The target was a type II toxin-antitoxin system RelE/ParE family toxin.

Target sequence: MSGTWSLELTPRVFKQLKKLDKPVARRVLDELEKLVDSEYPQSHCKALTGNYSGLWRYRVGSYRVILDIDQGKLVLLALEVGHRSTNHR

Starting nanobody, numbered sequentially along the chain: QLQLVESGGGLVQPGGSLRLSCAASGFTIEISSVAWVRQPHGKGLEYIAQITGVLDDKYYSDSVKGRFTISRDNAKNTLYLQMNSLKPEDTAMYYCAKSRFYSSGKIEYKGQGTQVTVSS

Backbone model:
């Protein structure tokens, strides 16, 4: 029961990835592809609270990706990529 | 609706050159992983060149490395394949393809193709 999830990137995430060092961006993209290909992508993510309630966090090394996970359409939408040490994020 | 329309094929002598074009619609080529694949008559698909979305990493099979160059024009939403030093073994139907994921070779969509024939 796998393989029907899709990954979408917002224009914001596209720009964020282009600003990262290429090996870092490649690792983030490779890990997102693994997440999309997994049987239960949500199980690898942490539910967020507060202003991000209803969204999810996926960690890749020192970075994290904020995701909207649409179970009905089987879509992972990447909303933000950033360094984990950023305060308030 | 997704569309990939290849053009630029034809008959060319060994040692010659051709430039293939692939007009894409229904998706943004800049953020997609796109590729050229070919199918010689009676054989399976051969994955020959890829350019990844976002990072623009390029991959070439050993059979074409050094002779073919993949590129894209993001403003025109068009993928290209410059083919130089063509050999009879390059004779095939050439397809533009969109992969499902950034790094995956899994083809999601493929155009109808353009024939390249390398012969005296």
């Amino acid at each position: 029961m796998s393989g029907t999830w899709s990954l979408e990137l917002t224009p914001r995430v596209f720009k964020q990835l282009k600003k990262l060092d290429k090996p870092v961006a490649r690792r983030v993209l490779d890990e997102l592809e693994k997440l999309v290909d997994s049987e239960y992508p949500q199980s690898h993510c942490k539910a967020l609270t507060g202003n991000y309630s209803g969204l999810w966090r996926y960690r890749v090394g020192s970075y994290r990706v904020i995701l909207d996970i649409d179970q009905g359409k089987l879509v992972l939408l990447a909303l933000e990529v950033g360094h984990r040490s950023t305060n308030h994020r | 609706q997704l569309q990939l329309v290849e053009s630029g094929g034809g008959l060319v002598q060994p040692g010659g050159s051709l430039r293939l074009s692939c007009a894409a619609s229904g998706f943004t080529i800049e953020i997609s992983s796109v590729a050229w694949v070919r199918q010689p008559h009676g054989k399976g698909l051969e994955y020959i060149a890829q350019i990844t979305g976002v990072l623009d990493d390029k991959y070439y099979s050993d059979s074409v490395k050094g002779r073919f160059t993949i590129s894209r024009d993001n403003a025109k939403n068009t993928l290209y394949l410059q083919m130089n030093s063509l050999k009879p073994e390059d004779t095939a139907m050439y397809y533009c393809a969109k992969s499902r994921f950034y790094s995956s070779g899994k083809i999601e969509y493929k155009g109808q193709g353009t024939q390249v024939t390398v012969s005296s």

All structures and outcomes described here were computed, and none was verified by measurement.

The first trial introduced Val54Tyr into the binder's second complementarity-determining region (CDR2), and the result was a decline in predicted binding. Neither the starting nanobody nor the variant could be placed reliably on the target, so no contact explained the decline. The starting sequence remained the working design.

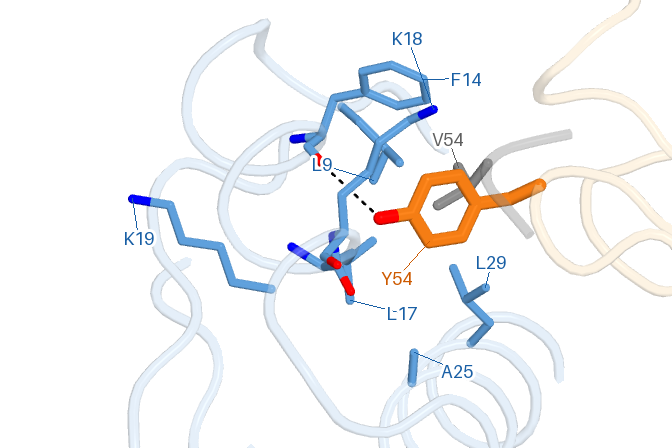
Val54Tyr near target Phe14, Leu17, Lys18 and Leu29, with the old side chain in gray, the new one in orange and target residues in blue. Each close-up shows one of several predicted models, with close polar atoms joined by dashes; the description keeps to bonds found in a majority of the models.

The Val54Leu variant was predicted to engage the target less strongly than the working design did. Its placement was also uncertain. Both replacements were larger than valine, which hinted at limited room, and Val54 was retained.

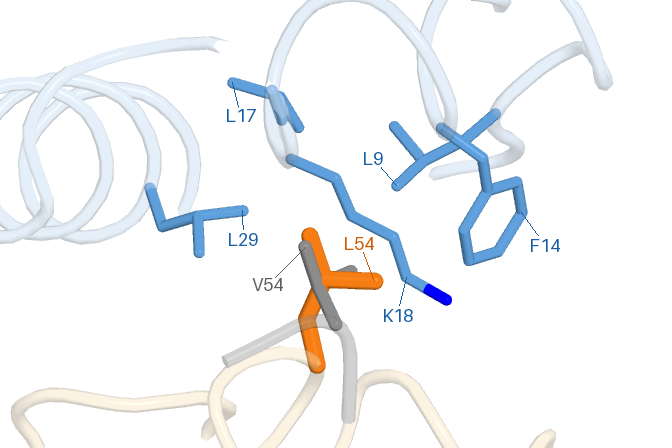
Val54Leu with target Leu9, Phe14, Leu17, Lys18 and Leu29.

In the model, the CDR3 variant Arg100Tyr+Phe101Leu+Lys106His seemed to bind less strongly than the working design. With three simultaneous mutations and no dependable binding geometry, the loss could not be assigned to any one of them. All three were discarded.

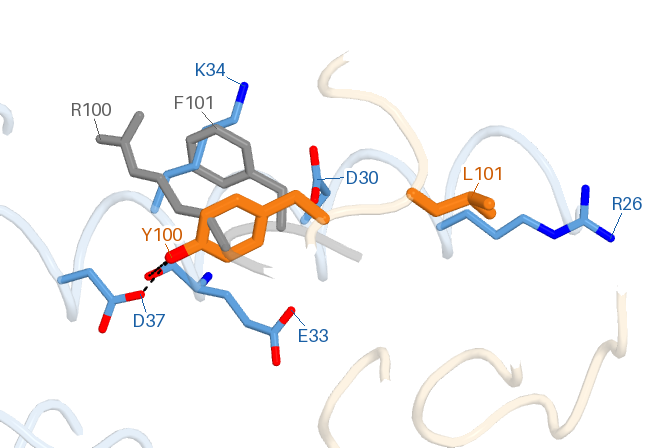
Arg100Tyr and Phe101Leu near target Asp30, Glu33 and Asp37, with the old binder superimposed on the new pose.

The binder bearing Phe101Arg was computed to engage the target about as tightly as the working design did. A defined pose nevertheless emerged, in which binder Arg101 lay against target Glu33 and formed salt bridges with Glu33 and Asp37. A positive charge suited these acidic helix residues but brought no net benefit, so Phe101 stayed.

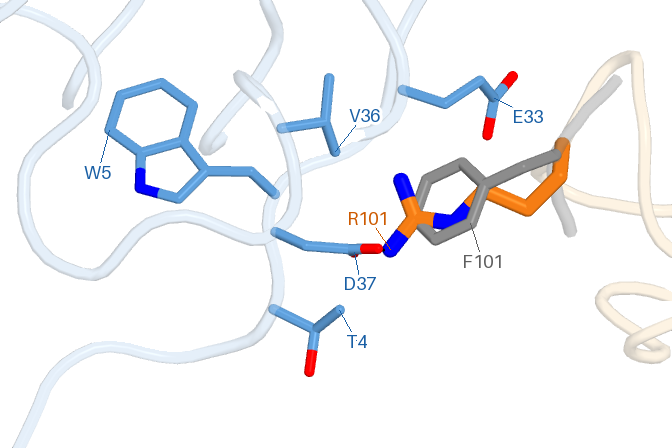
Phe101Arg with target Trp5, Glu33, Val36 and Asp37.

Calculations indicated that Ser103Gln, also in CDR3, favored complex formation. Whereas the working design had no settled orientation, the variant rested Gln103 against target Glu33 and made a backbone hydrogen bond to it. The longer polar side chain may have helped seat the loop on the helix. The mutation was carried forward.

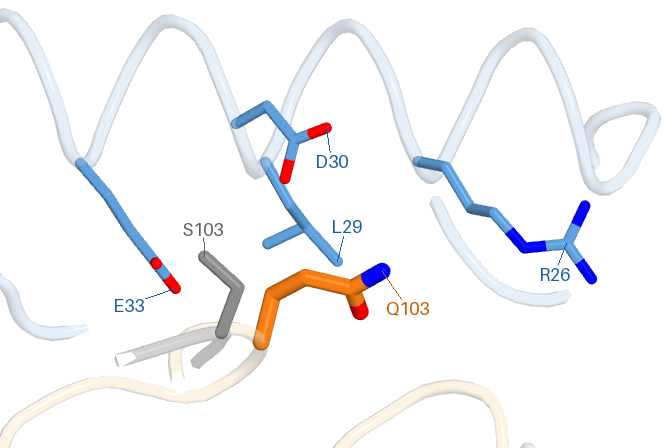
Ser103Gln with target Arg26, Leu29, Asp30 and Glu33.

When Ile31Met was introduced into CDR1, predicted binding improved. Both side chains packed against target Phe14, so the gain involved no new partner. Methionine, being unbranched and flexible, possibly fitted the aromatic ring better than isoleucine did. Met31 joined the working design.

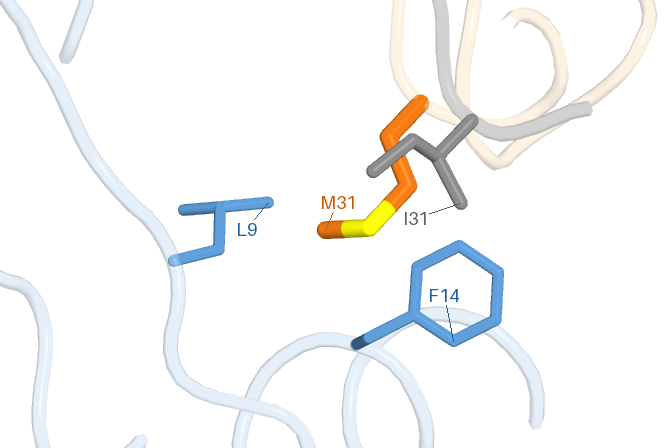
Ile31Met with target Leu9 and Phe14.

Introducing Arg100Gly gave an improvement in modelled binding. Binder Arg100 had formed a hydrogen bond to the backbone of target Trp5 and a salt bridge with Asp37, whereas glycine made no persistent contact. The pose shifted, however: binder Met31 reached target Pro11, binder Phe101 reached target Leu7, and binder Val54 gained a backbone hydrogen bond to target Lys18. In exchange, binder Glu30, Leu55 and Tyr102 lost interactions with target Lys18, Lys22 and Leu7, respectively. Removing the long side chain may have allowed a better overall fit, and Gly100 was kept.

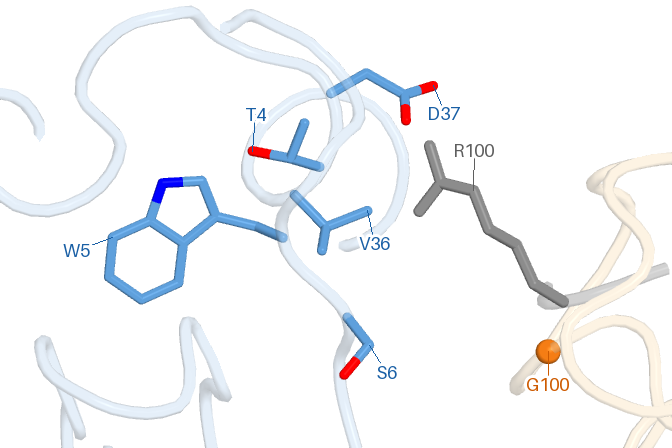
Arg100Gly with target Trp5, Ser6, Val36 and Asp37.

The Gln103Asn variant was predicted to engage the target far less strongly than the working design did. Asparagine, one methylene shorter, hydrogen-bonded to the backbone of target Trp5 in place of the backbone bond to Glu33. Binder Ser104 also lost its backbone bond to target Glu33, and binder Phe101 came away from target Leu32 and Glu33. Although binder Leu55 regained its bond to target Lys22, CDR3 appeared to have been drawn off the helix. Gln103 was retained.

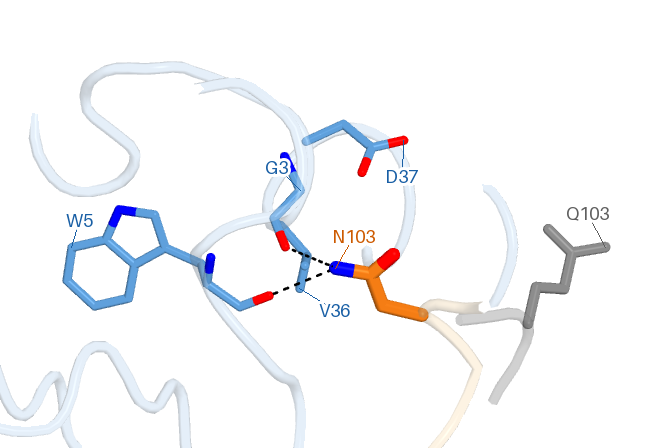
Gln103Asn near target Trp5, Val36 and Asp37, with the old binder overlaid on the new pose.

The Met31Asn variant seemed, by calculation, to bind much more weakly than the working design. Methionine had covered target Pro11 and Phe14, and with asparagine the complex could no longer be modelled with confidence. A short polar amide was probably a poor match for this nonpolar patch, and the mutation was dropped.

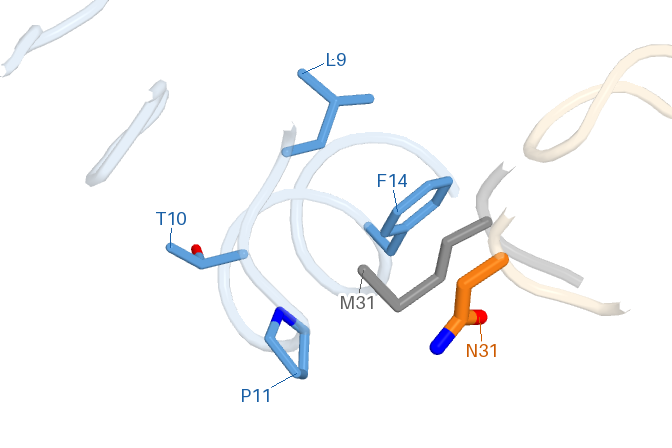
Met31Asn with target Leu9, Thr10, Pro11 and Phe14.

The binder bearing Tyr102Arg in CDR3 was predicted to engage the target more tightly than the working design did. Tyrosine had lain against target Leu29, Asp30 and Glu33. Arginine kept the latter two contacts and added salt bridges with target Asp30 and Asp37, suggesting that charge complementarity drove the gain. Binder Asp56 also paired with target Lys18, and binder Leu55 made a backbone hydrogen bond to target Lys22. Backbone bonding to target Glu33 passed from binder Gln103 and Ser104 to Phe101, which lost contact with target Leu32. Arg102 was adopted.

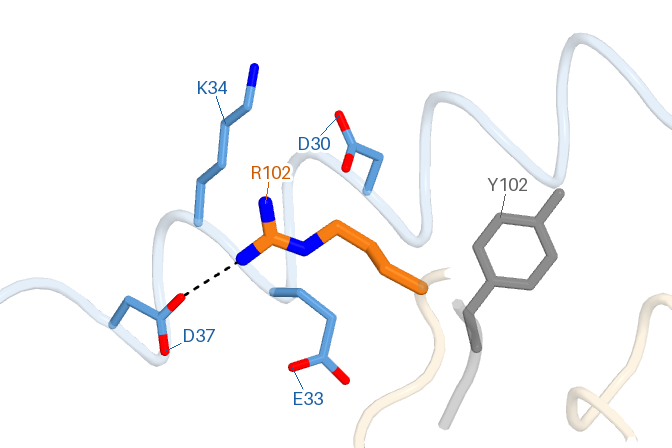
Tyr102Arg near target Asp30, Glu33 and Asp37, with the old binder superimposed on the new pose.

Calculations indicated that Met31Pro strongly disfavored complex formation. Methionine by then spanned target Thr10, Pro11 and Phe14, whereas proline reached only Phe14. Nonpolar character alone was apparently insufficient without length, and the proline ring may also have constrained CDR1. Met31 stayed.

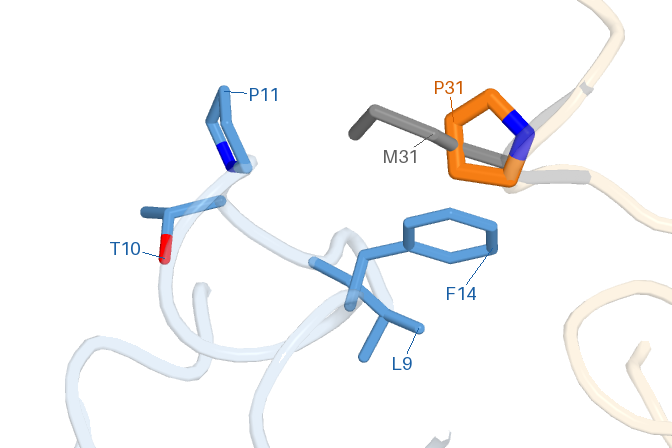
Met31Pro with target Leu9, Thr10, Pro11 and Phe14.

When Phe101Leu was introduced alone, predicted binding weakened sharply. Phenylalanine had bridged Leu7 and Leu9 on a target strand and Leu29 and Glu33 on a target helix. Leucine preserved only the Leu7 packing and the backbone hydrogen bond to Glu33. Binder Leu55 also lost contact with target Ala25, as did binder Lys106 with target Trp5 and Asp37. In this pose the smaller side chain probably could not fill the space between strand and helix, and Phe101 was retained.

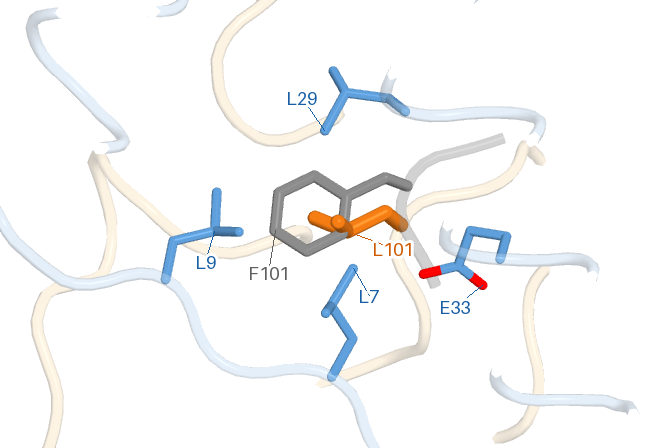
Phe101Leu with target Leu7, Leu9, Leu29 and Glu33.

Introducing Gln103Gly produced a decline in computed binding. Neither residue held a lasting contact with the target at this stage, so contacts did not account for the result. Another glycine might have made CDR3 too flexible. The working design was unchanged.

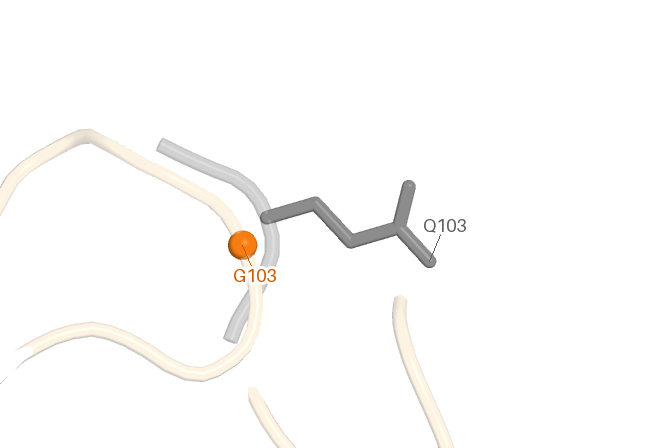
Gln103Gly, with no target residue close enough to be drawn.

The Ser33Ala variant, altered in CDR1, was modelled as engaging the target far less strongly than the working design did. Neither side chain touched the target consistently, and the only interaction lost was a hydrogen bond from binder Lys106 to the backbone of target Trp5. This hardly explained so large an effect, although the serine hydroxyl may have supported the binder's own loops. Ser33 was kept.

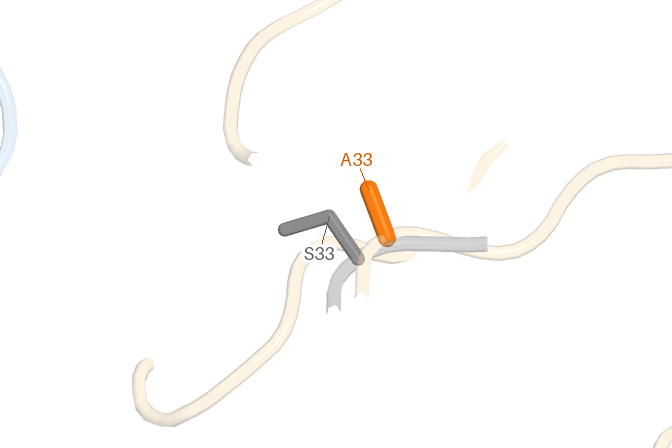
Ser33Ala, with no target residue near enough to appear.

The Thr52Asn+Asp57Glu+Glu108Asp variant seemed in the model to bind more strongly than the working design. In CDR2, Asn52 grazed target Leu29, where threonine had made no regular contact, and Glu57 kept the salt bridge with target Arg26 but not that with Lys22. In CDR3, Glu108 had sat near the like-charged target Glu33, whereas the shorter Asp108 lightly brushed target Trp5 and Ser6. Binder Leu55 stopped packing against target Lys22, and binder Lys106 lost its salt bridge with target Asp37. Relief of charge repulsion may have contributed, but no mutation was isolated, and all three were carried forward.

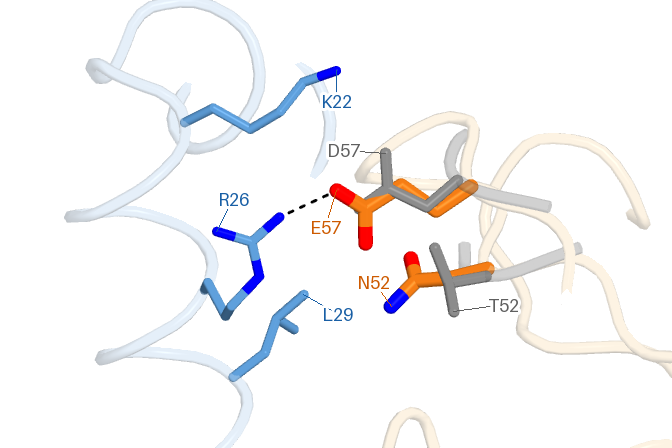
Asp57Glu and Thr52Asn with target Lys22, Arg26 and Leu29.

The binder bearing Asn52Ser was predicted to engage the target much less tightly than the working design did. Serine lost the marginal contact with target Leu29, a change that seemed too small to explain the drop. Asparagine may instead have helped shape CDR2, and it was retained.

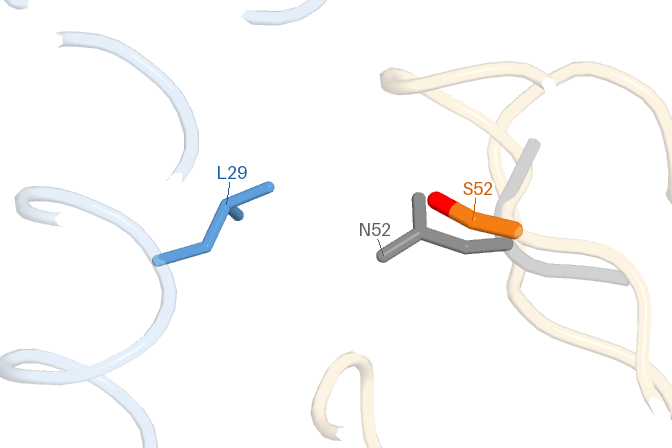
Asn52Ser with target Leu29.

The best design overall carried Ile31Met+Thr52Asn+Asp57Glu+Arg100Gly+Tyr102Arg+Ser103Gln+Glu108Asp. It was predicted to bind far better than the starting nanobody, through a confidently modelled interface.

Final sequence: QLQLVESGGGLVQPGGSLRLSCAASGFTIEMSSVAWVRQPHGKGLEYIAQINGVLDEKYYSDSVKGRFTISRDNAKNTLYLQMNSLKPEDTAMYYCAKSGFRQSGKIDYKGQGTQVTVSS

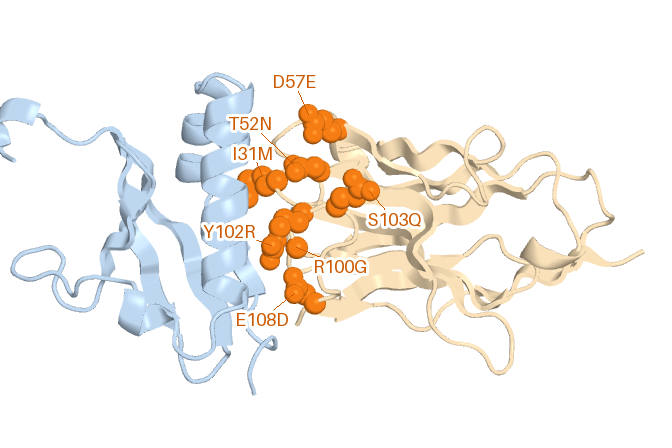
The whole final complex, with the target in pale blue, the binder in pale orange and side chains that differ from the start as orange spheres.

Taken together, the predictions favored a binder that covered the target's nonpolar surface and matched the charges on either side of it. A long, flexible, nonpolar side chain suited binder position 31, where methionine covered target Thr10, Pro11 and Phe14, with binder Glu30 also against Phe14. An aromatic ring at binder position 101 spanned target Leu7, Leu9, Leu29 and Glu33. In CDR2, a compact Val54 met target Phe14, Leu17 and Leu29, and binder Leu55 met target Ala25, Arg26 and Leu29. Backbone hydrogen bonds tied binder positions 54, 55 and 101 to target Lys18, Lys22 and Glu33, respectively. Acidic residues at binder positions 56 and 57 paired with target Lys18 and Arg26, while arginine at position 102 faced the acidic target Glu33 and Asp37.

The predictions also favored binder Gly100, Ser33, Asn52 and Gln103, although these ended with little or no direct contact. They disfavored larger side chains at position 54 (tested only before a pose had settled), asparagine or proline at 31, leucine at 101, and smaller side chains at 33, 52 and 103.